# Designing a minibinder against EutM

The target is the ethanolamine utilization protein EutM from Halanaerobium, a member of the family of bacterial microcompartment shell proteins.

Target sequence: MANQSVGLIEVRGLVSAVHVVDAMVKAAGVKHLSTKKDLGGGLVTIVVEGDVGSVKAAVDAGKNSVSGRAEVFCAEIIPRPHPGLTKYLK

The site spans a helix and a neighbouring strand, with hydrophobic side chains bordered by charged ones. The binder, 90 residues long, faces it with its second and third helices.

Starting design: MSKKDKKEIIKLFKKVEKALKKYPLSVERISKLFRAKEAEIDSIKSDKIENKIFEIINFILKVRGEKPSKKDVKKLKKLIKDLIKAIKED

The two are predicted to dock like this:
């Protein structure tokens, strides 16, 4: 239960999202929390958790996996999210 | 979604089911299958179908890397059956 961080990436399209998730989980020991479609526009948000170093590596890998192919609309790291936030991110 | 697209997506998820019987479970295999049918997947306009696909992906990521239990295999088969039903009803 120690300092679990959360990483988020938002990309357009289901196929790009699955590719991002694959890259994130291969790059680091992160736990995939969810992949959800946002309202409108076909945007998909991928959420992972782990220690801050792992989450940072996963977010970097996810961004790079679609660089030049798809636009990353959001890439964020939340080092110590409140437990209530983590519940909503699942 | 065209009748041809429906058939190709159903065929894809039957391949996904076969791939998930192997160990370790891996999102990489799923990502490759999705990339092969990117145009068909991108043609999906139904939130219901997309949400069911994400439910399957989220479940695979939950159990990846380990030998799935009989309960996990049964659940995954049901999720895929429900997805195929949703596609046919679209």
């Amino acid at each position: 239960m120690a300092n679990q961080s959360v990483g988020l990436i938002e990309v357009r399209g289901l196929v790009s999202a699955v590719h991002v998730v694959d890259a994130m989980v291969k790059a680091a020991g992160v736990k995939h929390l969810s992949t959800k479609k946002d309202l409108g526009g076909g945007l998909v948000t991928i959420v992972v958790e782990g220690d801050v170093g792992s989450v940072k590596a996963a977010v970097d890998a996810g961004k790079n996996s679609v660089s030049g192919r798809a636009e990353v609309f959001c890439a964020e790291i939340i080092p110590r999210p409140h437990p209530g936030l983590t519940k909503y991110l699942k | 979604m065209s009748k041809k697209d429906k058939k190709e997506i159903i065929k894809l998820f039957k391949k996904v089911e076969k791939a998930l019987k192997k160990y370790p479970l891996s999102v990489e295999r799923i990502s490759k299958l999705f990339r092969a049918k990117e145009a068909e997947i991108d043609s999906i306009k139904s939130d219901k179908i997309e949400n069911k696909i994400f439910e399957i992906i989220n479940f695979i990521l939950k159990v990846r890397g380990e030998k799935p239990s009989k309960k996990d295999v049964k659940k995954l088969k049901k999720l895929i059956k429900d997805l195929i039903k949703a596609i046919k009803e679209d």

All structures and outcomes here are computed rather than measured, with binding predicted from a model's score for the interface. Each trial changes the binder in the best design so far and is compared with that design.

## Helix 2 and the target helix

Trial 1 makes E38D+L61F. Binder E38 lies against target V15 and forms a salt bridge with target R69, while L61, on helix 3, touches target V21 and H32. The pair is inferior by the score. D38 keeps V15 but loses the bridge, and F61 adds target V18. The shorter acid may fall short of R69, or the ring may crowd the interface; the trial cannot separate the two.

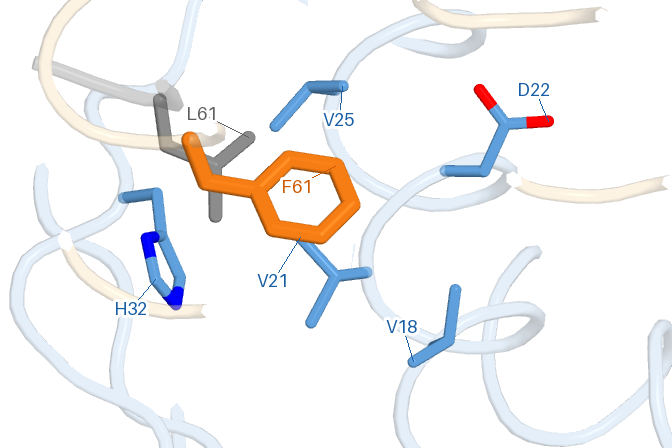
L61F beside target V18, V21 and H32, with the old side chain in gray, the new one in orange and target residues in blue. In every panel, a dashed line is a polar contact in that particular model; only those that persist from model to model count as bonds in the text.

Trial 2 tests E38W alone, replacing the same partner of target V15 and R69. This is expected to reduce affinity greatly. No reliable bound arrangement emerges, so the cause is an inference: tryptophan removes the charge and probably brings too much bulk.

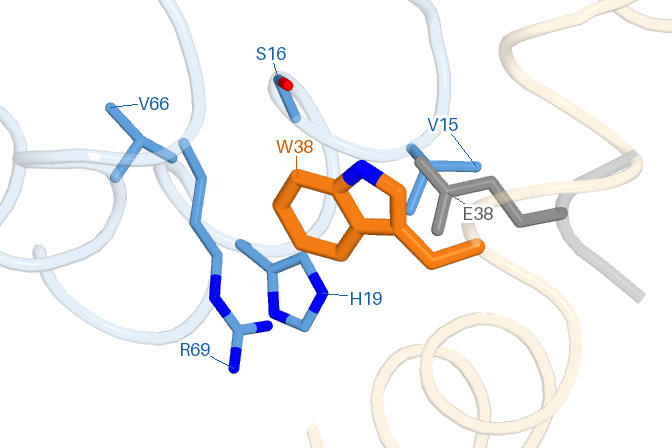
E38W with target V15, H19 and R69.

Trial 3 combines V27A+E38F, altering the valine that touches target D22 and the glutamate beside target V15 and R69. By the score, it is far inferior. The binder again cannot be placed with confidence. That fits a poor tolerance for rings at position 38, although trimming V27 may contribute.

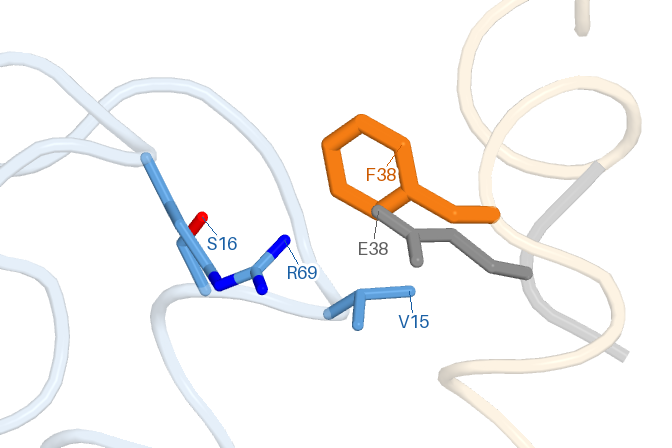
E38F near target V15, S16 and R69.

Trial 4 makes S31A, at a serine resting against target D22. The variant is superior by the score, and S31A is carried forward. A31 sits against target H19, with a backbone hydrogen bond to it, and binder R35 gains contact with target R69. Alanine favors a helix more than serine does, and its small methyl group probably lets the two helices settle closely.

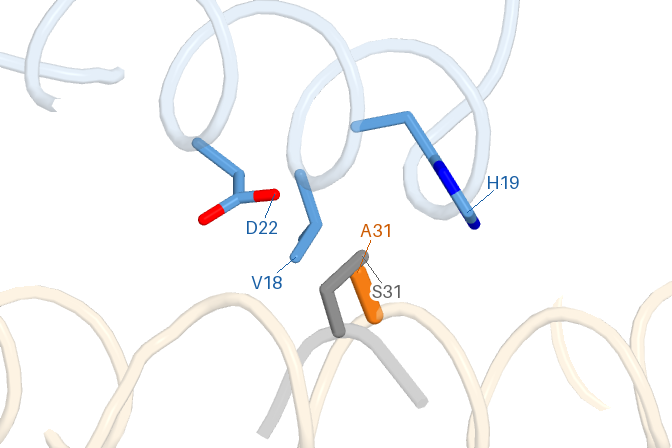
S31A facing target V18, H19 and D22.

Trial 5 introduces A31E+E50R. Binder A31 meets target H19, and E50, on helix 3, forms a salt bridge with target K37. Predicted affinity is sharply reduced. The complex is too uncertain to yield contacts. Glutamate may be too large for position 31, and arginine would bring a positive charge toward K37; either could be responsible.

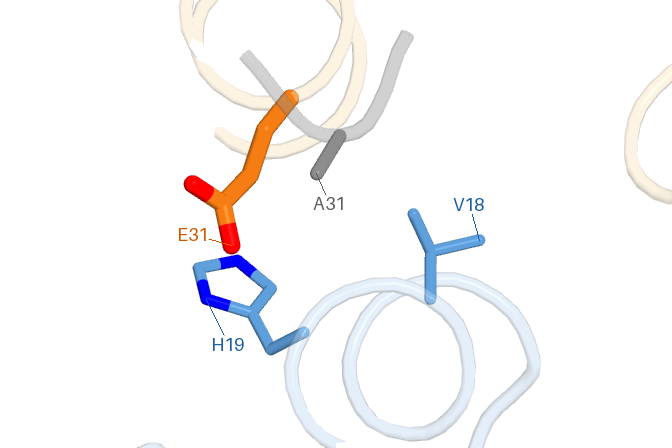
A31E next to target V18 and H19.

## Helix 1 and the two facing helices

Trial 6 makes V16I in binder helix 1, where the valine has no lasting contact with the target. The score is essentially unchanged, and the change is not kept. Isoleucine also stays clear of the target, and a new contact between binder A31 and target V18 brings no evident benefit.

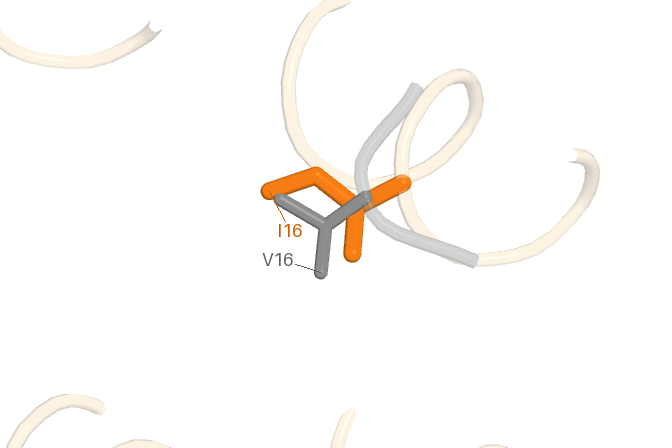
V16I, with no target residue close enough to draw.

Trial 7 pairs A31L+E38Q, at residues touching target H19 and V15 respectively. The result is inferior by the score. L31 trades H19 for target V18 and D22, while Q38 keeps V15 and hydrogen-bonds to target S16. Binder R64 gains a salt bridge to D22, but V27 loses its contact and E28 its backbone hydrogen bond there, and F34 leaves target L14. The larger leucine may displace helix 2, though its effect is not isolated.

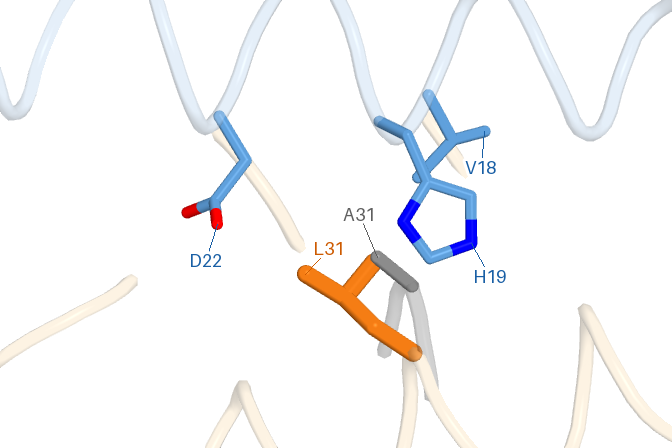
A31L among target V18, H19 and D22.

Trial 8 makes F54I+L61A on helix 3. Binder F54 contacts target L14, T35 and V44, and L61 contacts target V21, V25 and H32. Together the changes are expected to enhance affinity greatly, and both join S31A in the best design so far. I54 lies against target L14, T35 and K37, while A61 retains only H32. On helix 2, binder V27, E28 and A31 gain packing against target V21, D22 and V18 respectively. Less bulk on helix 3 plausibly lets the whole binder seat more closely, but neither change can be credited alone.

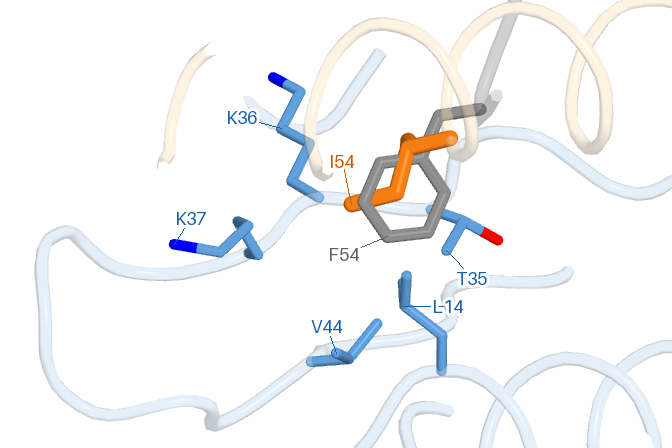
F54I with target L14, T35, K37 and V44.

## The interface edges and nearby positions

Trial 9 tests E28F+E38L. Binder E28 has a salt bridge to target K26 and a backbone hydrogen bond to target D22, while E38 touches target V15. This design is far inferior by the score, and no dependable binding geometry is found. Both acids become hydrophobic, which probably suits these polar edges poorly and rules out the charge pair with K26.

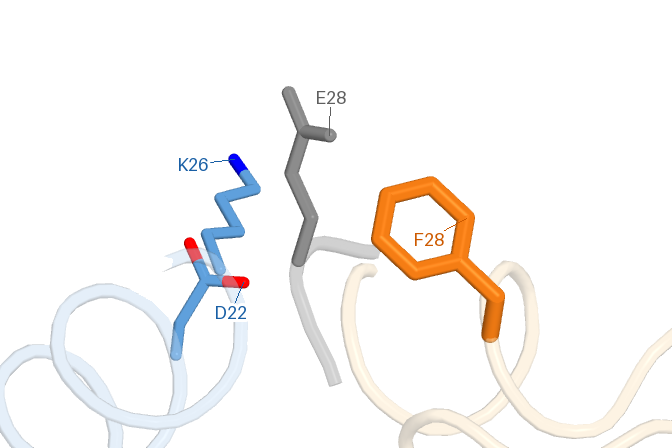
E28F laid onto the earlier design's pose, beside target D22 and K26.

Trial 10 makes A39K, at a helix 2 position that does not consistently reach the target. Expected affinity stays about level, so alanine remains. The lysine finds no steady partner either, which likely explains why its charge matters little.

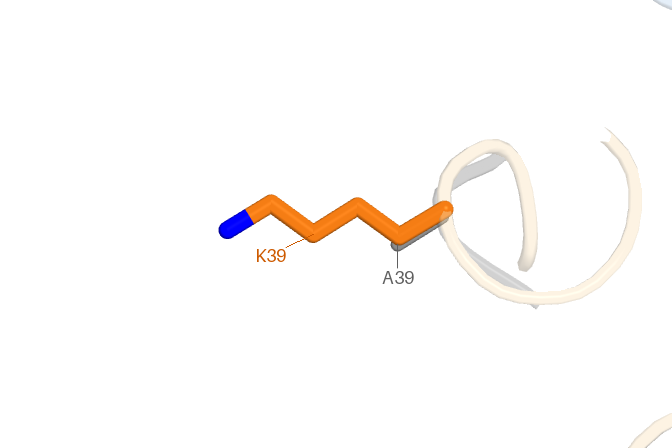
A39K, with no target residue within drawing range.

Trial 11 changes a binder loop with P68A; the proline has no regular target contact. The score hardly moves, and proline is retained. Alanine makes no such contact either, suggesting that the interface depends little on this side chain.

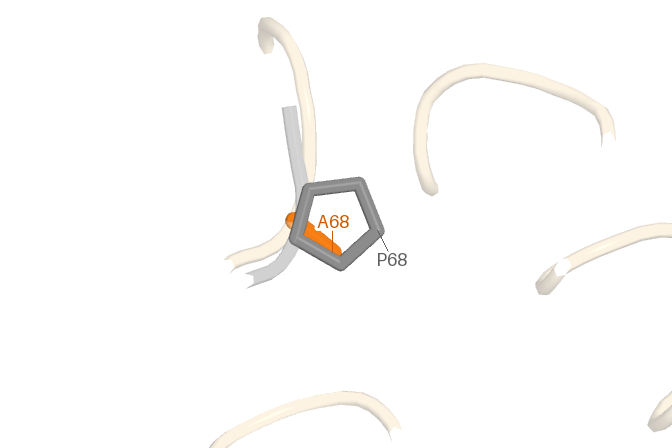
P68A, with no target residue near enough to appear.

## The hydrophobic patch

Trial 12 makes I54E, replacing the isoleucine that meets target L14, T35 and K37. The change is expected to reduce affinity. E54 touches target K36 and K37 and hydrogen-bonds to the K37 backbone, but gives up L14 and T35. The new polar bond apparently does not repay the lost hydrophobic packing.

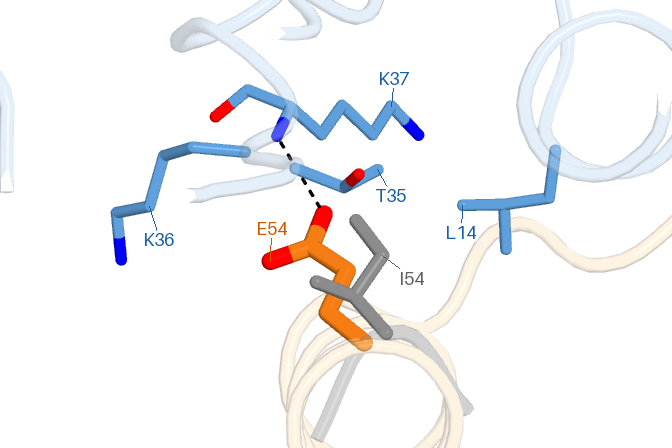
I54E alongside target L14, T35, K36 and K37.

Trial 13 tries V27L, where the valine contacts target V21 and D22. It is neither superior nor inferior by the score, and valine stays. Leucine also reaches target V18, but binder E28 loses its packing against target D22 and K26, so gain and loss may cancel.

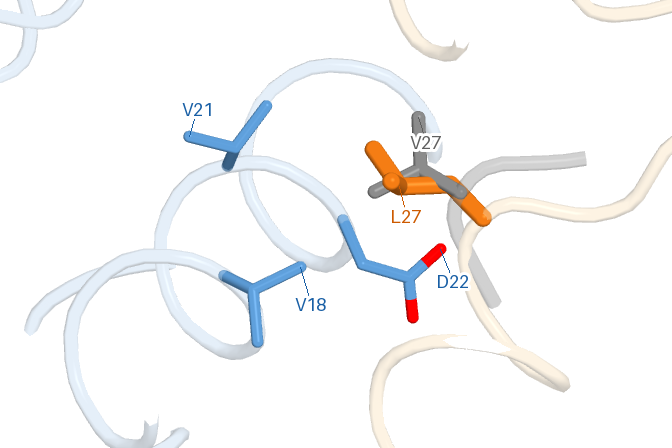
V27L near target V18, V21 and D22.

Trial 14 makes I41L, at a residue lying across target L14 and V15. Predicted affinity is much the same, and the change is set aside. L41 holds only V15, and binder E50 also loses touch with L14. The contacts do not explain why these losses cost so little.

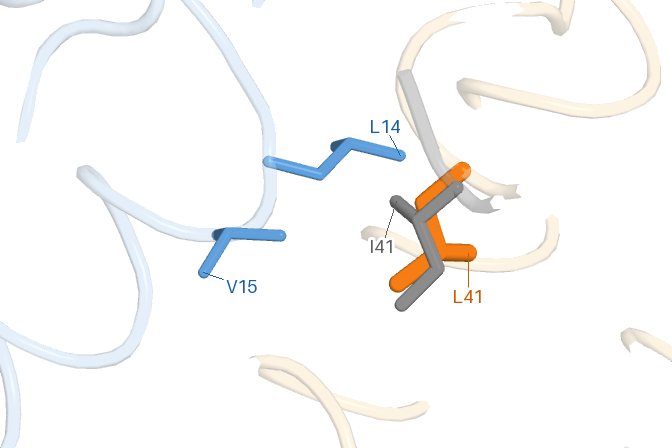
I41L beside target L14 and V15.

Trial 15 combines E50L+I57V. Binder E50 touches target L14 and forms a salt bridge with target K37, while I57 rests on target V18. By the score, the combination is inferior. L50 still touches K37 but cannot pair with its charge, V57 keeps V18, and neither L50 nor binder I54 reaches L14. The missing bridge and thinner cover of L14 are plausible causes, though the smaller valine may share the blame.

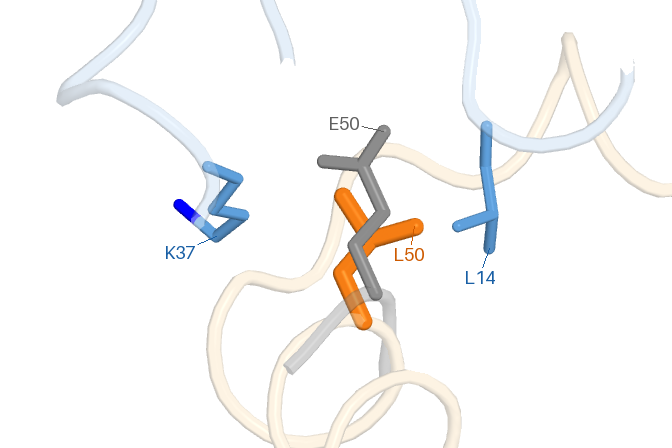
E50L with target L14 and K37.

## The charged rim at target D22 and K26

Trial 16 makes E28D+R64E. Binder E28 engages target D22 and K26, and the loop residue R64 touches target V25. No appreciable change in affinity is predicted, and neither change is kept. D28 preserves the K26 salt bridge and the backbone hydrogen bond to D22. E64 leaves V25, and both new acids sit near the negative D22. Keeping the bridge may be why this is tolerated.

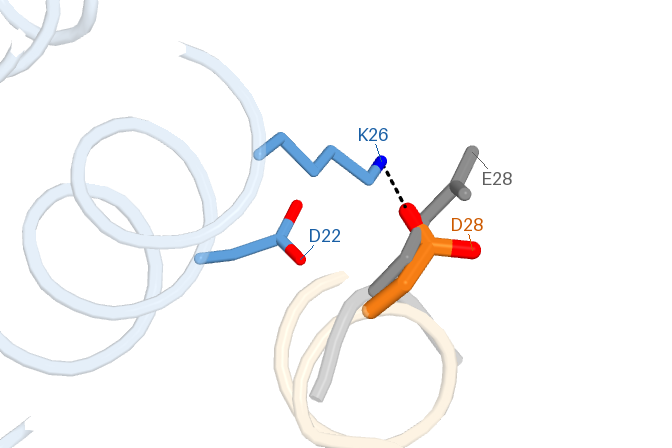
E28D facing target D22 and K26.

Trial 17 tests E28K+N51R, replacing the acid paired with target K26 and an asparagine that touches target K37. The variant is inferior by the score. K28 keeps the backbone bond to target D22 but puts a positive charge near K26. R51 has no stable target contact, while binder R64 gains a hydrogen bond to the backbone of target V25. Repulsion at position 28 is a likely cost, although the contact lost at 51 may also matter.

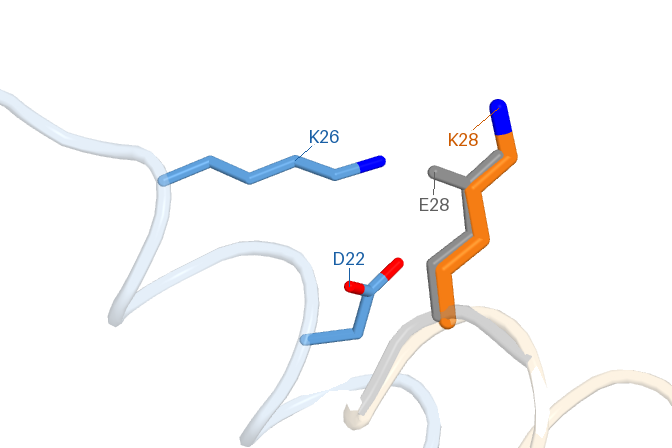
E28K next to target D22 and K26.

## The whole interface

The best design overall comes from trial 8. It carries S31A+F54I+L61A and is far superior to the start by the score, with a confidently predicted interface.

Final design: MSKKDKKEIIKLFKKVEKALKKYPLSVERIAKLFRAKEAEIDSIKSDKIENKIIEIINFIAKVRGEKPSKKDVKKLKKLIKDLIKAIKED

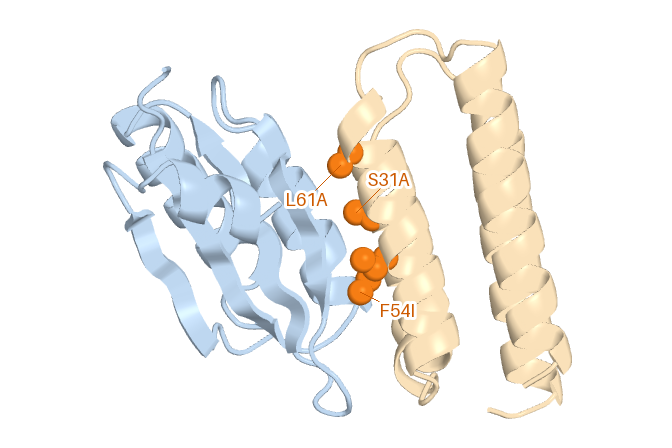
The final complex, with the target in pale blue, the binder in pale orange and the side chains changed by S31A+F54I+L61A as orange spheres.

The predictions favor a compact hydrophobic face over target L14, V15, V18 and V21, supplied by binder V27, F34, I41, I53, I54 and I57. They favor alanine at 31, against target H19, and isoleucine at 54 together with alanine at 61. Binder N58 adds hydrogen bonds to target T35, though no trial tests it.

Around this face, the predictions favor acids opposite the target's lysines: glutamate or aspartate at binder position 28 for K26, and binder D47 and E50 for K37. Glutamate remains the preferred residue at 38.

The clearest things to avoid are tryptophan at 38 and glutamate at 54, each tested alone. Paired changes also argue, less directly, against larger residues at 31, other hydrophobic residues at 38, and hydrophobic or positive replacements for the acids at 28 and 50.